# Nanobody variants against a rhodanese-like domain-containing protein

Target, a rhodanese-like domain-containing protein from an Acidimicrobiales bacterium: MDTGGGGEPQLRVIDIRPRDDRERTGVIEGSEHIGQLVLEWRLDPDSGASEGTAAHLDDHLVIVCNQGYSSSLAAAQLQQLGFARATDLDGGIEGWIGHGLPVVPPPAAGGGHGAS

Starting nanobody (VHH), numbered sequentially along the chain: QVQLVESGGGLVQAGGSLRLACIASGRTSSIITTAWFRQAPGKEREFVAAIFAIGPPTYYGESVKGRFTISRDNAKNTVYLQMNRLKPEDTAVYFCAAATTIVQRPRVESEYSFWGQGTQVTVSS

A model of the two together, with the target as the first chain:
Amino acid sequence: MDTGGGGEPQLRVIDIRPRDDRERTGVIEGSEHIGQLVLEWRLDPDSGASEGTAAHLDDHLVIVCNQGYSSSLAAAQLQQLGFARATDLDGGIEGWIGHGLPVVPPPAAGGGHGAS
Amino acid sequence: QVQLVESGGGLVQAGGSLRLACIASGRTSSIITTAWFRQAPGKEREFVAAIFAIGPPTYYGESVKGRFTISRDNAKNTVYLQMNRLKPEDTAVYFCAAATTIVQRPRVESEYSFWGQGTQVTVSS
Repeated sequence: MDTGGGGEPQLRVIDIRPRDDRERTGVIEGSEHIGQLVLEWRLDPDSGASEGTAAHLDDHLVIVCNQGYSSSLAAAQLQQLGFARATDLDGGIEGWIGHGLPVVPPPAAGGGHGAS
Repeated sequence: QVQLVESGGGLVQAGGSLRLACIASGRTSSIITTAWFRQAPGKEREFVAAIFAIGPPTYYGESVKGRFTISRDNAKNTVYLQMNRLKPEDTAVYFCAAATTIVQRPRVESEYSFWGQGTQVTVSS
């Protein structure tokens, strides 16, 4: 019965940027990619399209865009859906880099289910 | 690699305060999550607090919430644990732990790869 996500809240860092942006700057290691247009649908456990990306309402969801604008909108939309702990990364990936924190290349494209 | 050294432990009377420091050296720019755990004699190690590299979120164990504050000074490669309104039950060895990746379950000690040797905190009644 238990889903792999467990019964305890998790920290999830979700990069909503398109691939070109992620390649240009790098990504935070351990972050997930969910495109902005499908973000709510992929996180909703009831959507049928989650493919293991579903979140618990109590998870800390940190949403990453380039500068913080799009991610603050996305975080607010997730809060309206009941993800009370959704927030954006202050200053986006550019703020992260500006604080001297590390980035890595994004995972290689074409490794997902769509490639087959 | 990353090395962690705790400091600031000691003996304090109940109701008092201490500030612990976790000073990182080595490849410190790779640290993304830092946490404090504690272990009282004869007990299992217990989660105390954790902090993500910048900004929220922070995490606290239920027994310390409202009394302890975790903070970070990146310029000094140091994470602090401010412990207020200390109780005899807070007596333990306090360990600093760090991870170089995002820790999805900050309360789980196996998520952390680097550990300090611990600092003793003793709270007398």

All structures and binding effects described here were computed, and would need experiments to confirm them.

## Y59Q and V108R

With Y59Q and V108R, the binder's predicted affinity rose. In CDR2, Q59 still lay against target H60 but lacked the tyrosine's hydrogen bond. In CDR3, V108 had only grazed target E8, whereas R108 formed a salt bridge with it. This pairing may have outweighed both the lost bond and a new like-charge approach between binder K65 and target R85. The variant became the template.

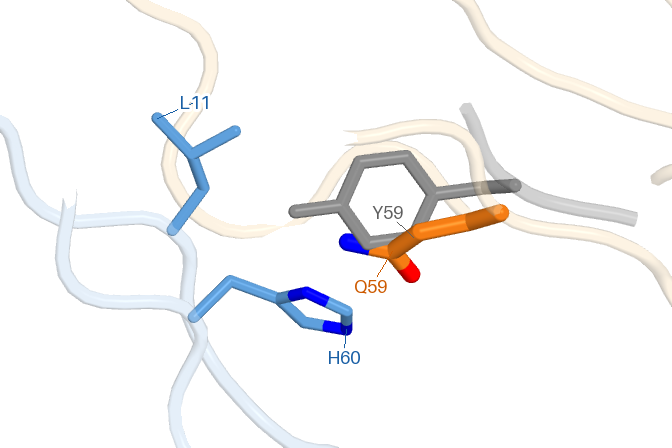
Y59Q beside target L11 and H60, with the old side chain gray, the new one orange and target residues blue. Dashes in these pictures mark polar contacts in a single prediction; the text follows the consensus of the predictions, so the two can differ.

## I102T and R107V

The CDR3 edits I102T and R107V were predicted to hurt binding severely. No reliable pose emerged, and the template was kept. I102 had nestled against target V13, I28, G30 and S31, while R107 only brushed target E8. A polar threonine may have suited that largely nonpolar patch poorly.

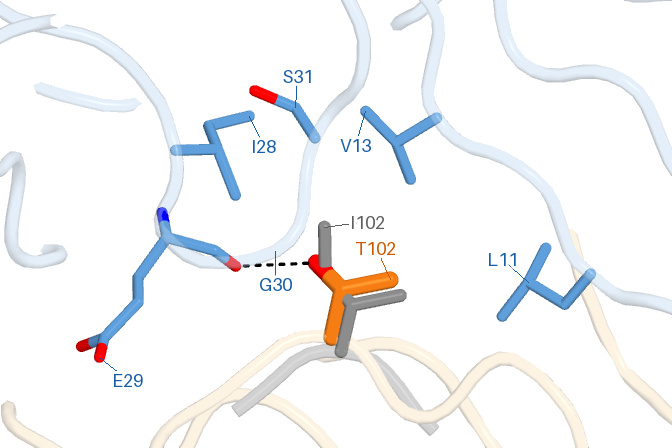
I102T with target L11, V13 and I28 to S31.

## S29M and F52V

For S29M and F52V, the computed verdict was unfavorable, and the template stood. S29 in CDR1 had skimmed target G100 to P102, and F52 in CDR2 had spanned target L11, V13 and W96. The variant could not be placed with confidence, but valine was plausibly too short to cover that hydrophobic surface.

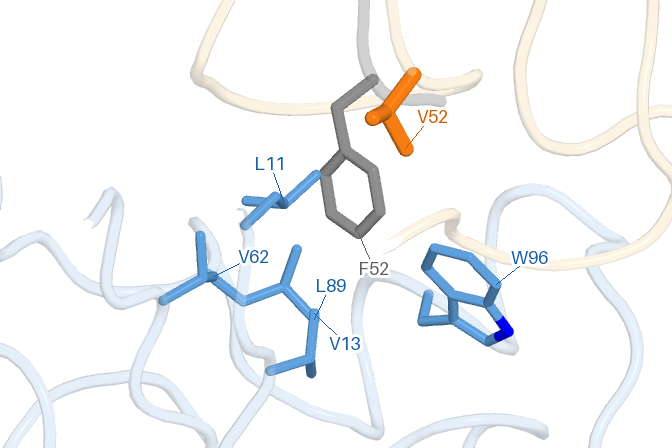
F52V with target L11, V13, V62, L89 and W96.

## F52P and R107D

Taken together, F52P and R107D appeared to disfavor binding in the model. P52 retained target L11 but reached neither V13 nor W96, and binder I54 lost target H99 and L101. D107 also put a negative charge near target E8. Either thinner packing or repulsion could have been responsible, and neither edit was kept.

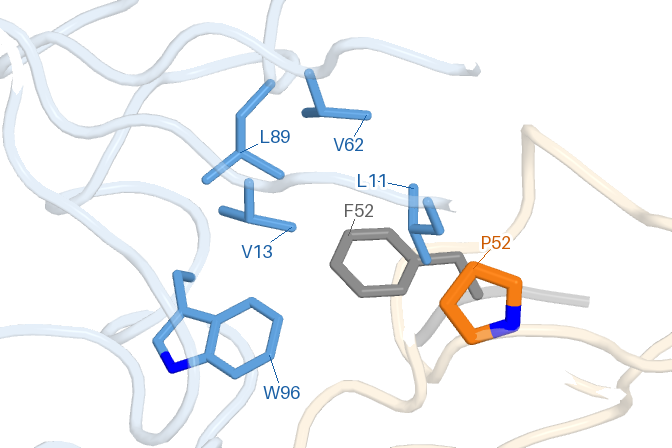
F52P with target L11, V13, V62, L89 and W96.

## I102V and E111Y

When I102V and E111Y were introduced into CDR3, predicted affinity increased. V102 gave up target I28 and S31, kept V13 and G30, and gained L11 and a backbone-to-backbone hydrogen bond with E29. Binder T101 also bonded to that residue's backbone, suggesting that the smaller valine let the loop settle closer.

Position 111 made no lasting contact with either side chain, though an indirect effect remained possible. The salt bridge from binder R108 to target E8 disappeared. Both edits entered the template.

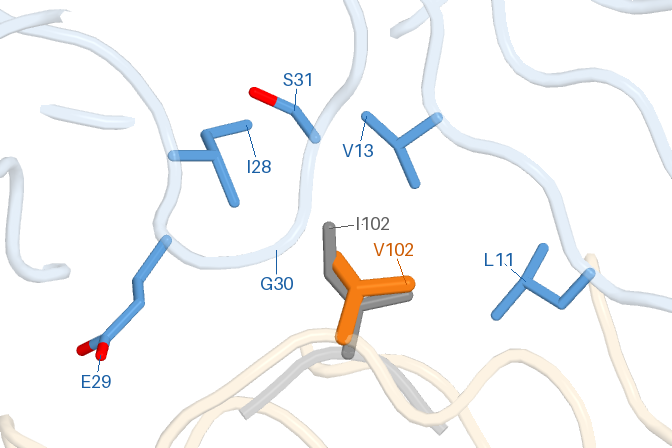
I102V with target L11, V13 and I28 to S31.

## T101R

T101R made little difference to predicted binding. Like threonine, the arginine in CDR3 rested against target E29, but it lost the backbone hydrogen bond and formed no salt bridge despite its complementary charge. Binder P57 gained contact with target H60, perhaps in compensation. The template retained T101.

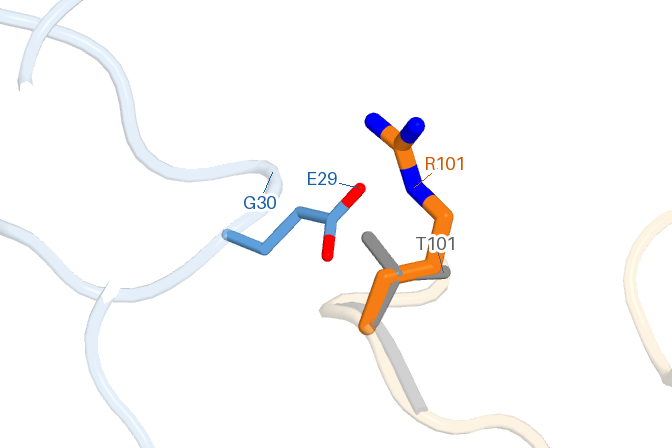
T101R with target E29 and G30.

## S29G and V102I

For S29G and V102I, the predicted effect was unfavorable. G29, like serine, hardly met the target. I102 regained target I28 and S31 but lost L11, and the hydrogen bonds from binder positions 101 and 102 to the target E29 backbone vanished. The R108 salt bridge to target E8 returned, suggesting that it mattered less than the backbone pairing. The template was unchanged.

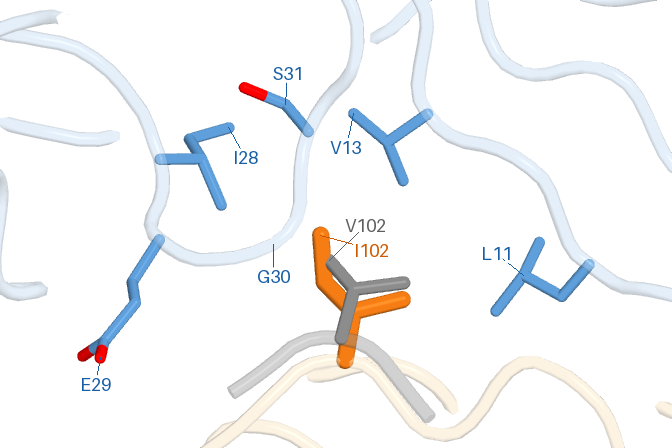
V102I with target L11, V13 and I28 to S31.

## P56A and R105E

As a pair, P56A and R105E strongly disfavored modelled binding, gave no dependable pose and were dropped. P56 in CDR2 had contacted target T87, and R105 in CDR3 had lain against target Q10. Alanine may have loosened CDR2, or glutamate may have been repelled by nearby target E8.

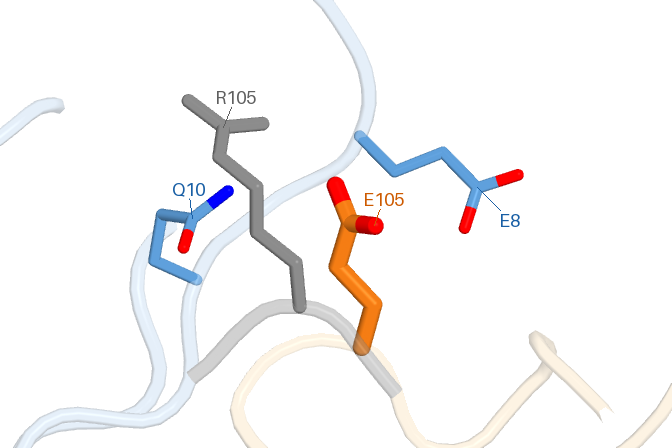
R105E with target E8 and Q10.

## T34S

With T34S, predicted affinity rose sharply. Neither side chain at this CDR1 position touched the target consistently, so the effect was presumably indirect, perhaps a reseating of the loops after removal of a methyl group. Binder I32 gained target E29, and framework N74 hydrogen-bonded to the backbone of target H99. Meanwhile, binder I54 left target L89 and W96, and P56 left target T87. The template acquired S34.

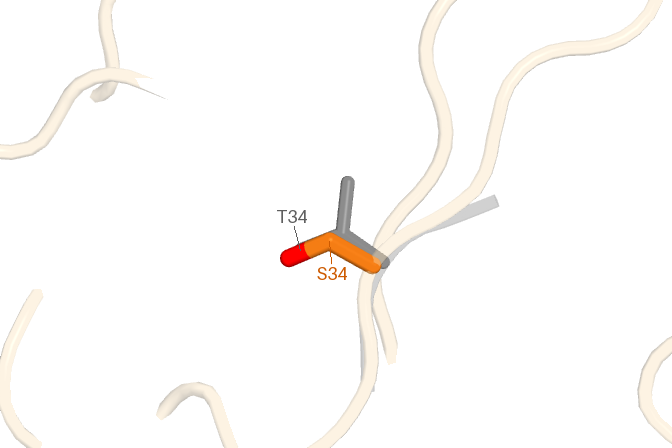
T34S, with no target residue close enough to be drawn.

## V102L and R105L

V102L and R105L were predicted to weaken binding greatly. L102 kept target V13 and G30 but lost L11 and the backbone bond to E29, possibly because the longer side chain displaced the loop. L105 leaned on target E8 and Q10, which arginine had only skimmed. Binder I32 lost target E29 and P102, and N74 lost its bond to target H99. The template stood.

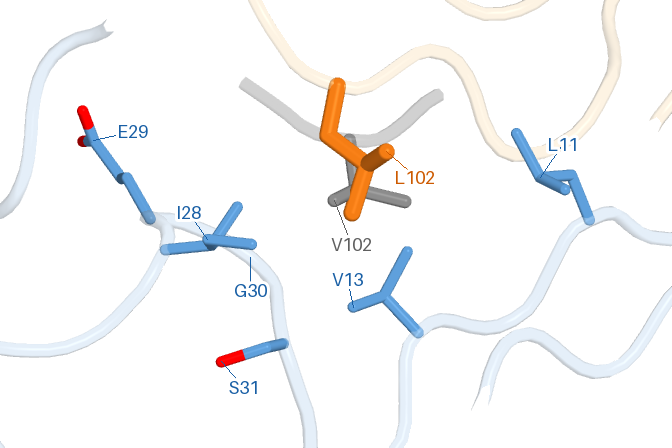
V102L with target L11, V13 and I28 to S31.

## I54L and Q59E

For the CDR2 edits I54L and Q59E, the computed verdict was neutral. L54 met target H99 as isoleucine had, and E59 exchanged packing against target H60 for a hydrogen bond. That bond may have offset binder I32's loss of target E29. Neither edit was carried forward.

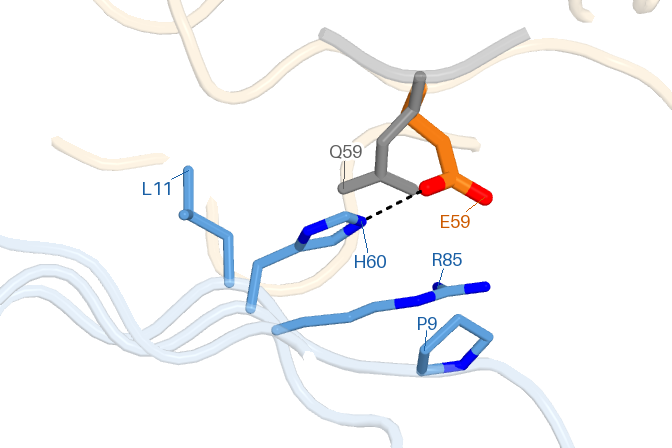
Q59E with target P9, L11, H60 and R85.

## S29H and I32M

Together, the CDR1 edits S29H and I32M appeared highly detrimental to modelled binding, and no credible pose was found. I32 had fitted against target E29, W96 and P102. Flexible methionine may have filled this site less well, or histidine may have crowded the target loop at G100 to P102. The template was retained.

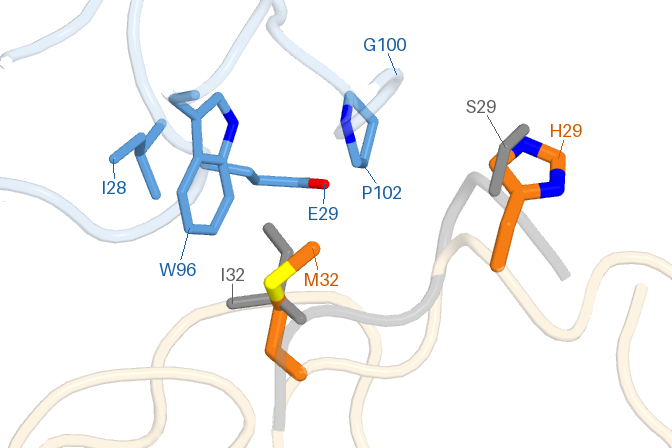
I32M and S29H with target I28, E29, W96, G100 and P102.

## I32S and T58Y

With I32S and T58Y, predicted affinity fell steeply, and the template again stood. The pose was too uncertain to assign contacts. Serine probably offered too little nonpolar surface for target W96 and P102, although a bulky tyrosine in CDR2, where T58 had just grazed target H60, could also have interfered.

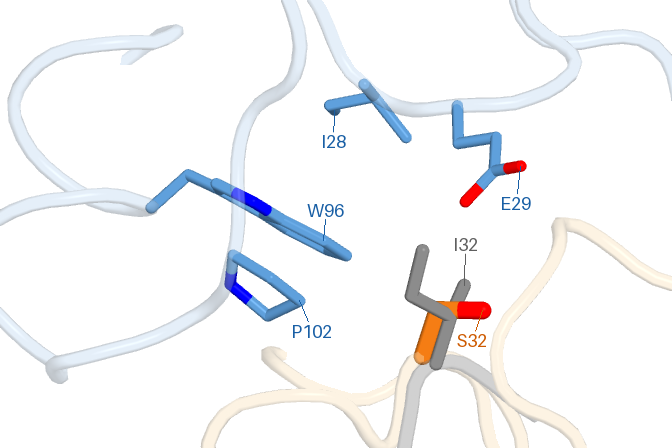
I32S with target I28, E29, W96 and P102.

## Q59Y and V102I

The reversions Q59Y and V102I were predicted to impair binding. Y59 recovered its hydrogen bond to target H60, and I102 touched more of the target than valine had. However, binder I32, T101 and I102 all lacked the template's interactions with target E29, which seemed to outweigh those gains. Neither reversion was kept.

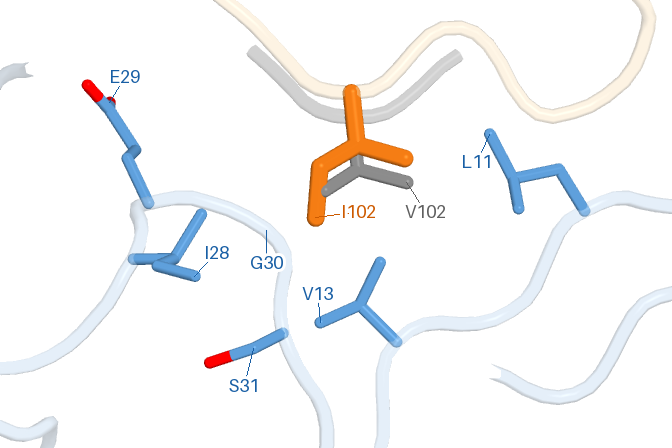
V102I with target L11, V13 and I28 to S31.

## S29L and Q59K

For S29L and Q59K, the computed verdict was strongly unfavorable. L29 remained at the margin of the interface, while K59 left target H60 and hydrogen-bonded to the backbone of target P9. These modest changes did not explain so large a decline. The template was unchanged.

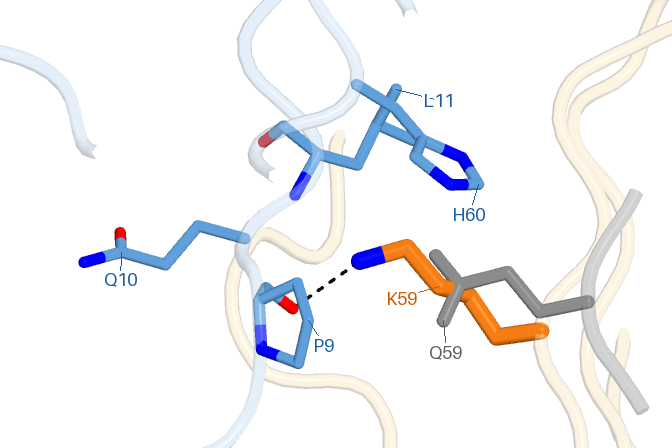
Q59K with target P9, Q10, L11 and H60.

## F52M and I54V

In combination, F52M and I54V appeared to reduce modelled binding substantially. M52 held target L11 and V13 but not W96, which binder A53 also lost. V54 added target W96 and L101, yet binder I32 lost target E29 and N74 no longer bonded to target H99. The aromatic ring may have been needed to seat CDR2. Both edits were discarded.

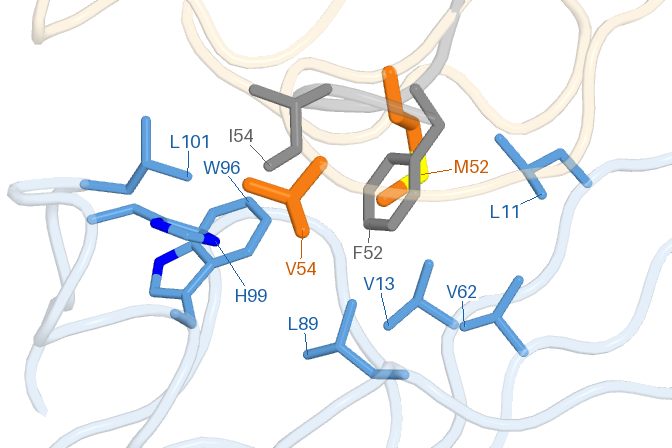
F52M and I54V with target L11, V13, V62, L89, W96, H99 and L101.

## Final design and target preferences

The best design carried T34S, Y59Q, I102V, V108R and E111Y. It was predicted to bind far better than the starting nanobody, with a confidently modelled interface.

Final sequence: QVQLVESGGGLVQAGGSLRLACIASGRTSSIITSAWFRQAPGKEREFVAAIFAIGPPTQYGESVKGRFTISRDNAKNTVYLQMNRLKPEDTAVYFCAAATTVVQRPRRESYYSFWGQGTQVTVSS

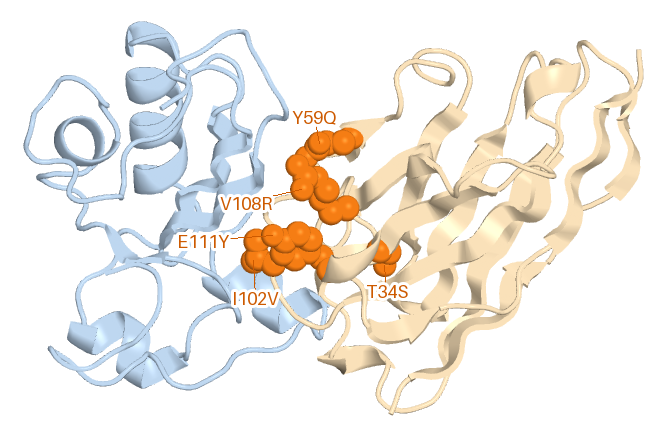
The final complex, with the target pale blue, the binder pale orange and side chains differing from the start as orange spheres.

The predictions favored hydrophobic coverage of target L11, V13 and W96, with an aromatic residue at binder position 52, supported by A53, P57 and a branched aliphatic residue at 32. They also favored hydrogen bonds to the target backbone, from binder T101 and V102 to E29, Q104 to L11, and N74 to H99. Compact, nonpolar valine suited position 102, and serine at 34 gave the only gain traceable to a single edit. Glutamine or glutamate at 59 appeared compatible with target H60, and isoleucine or leucine at 54 with target H99. A salt bridge to target E8 proved dispensable in the models.

The predictions argued against replacing binder F52, I32 or S29, against larger or polar residues at 102, and against lysine at 59 or acidic residues near target E8. These cautions all came from paired edits, so individual contributions remained uncertain.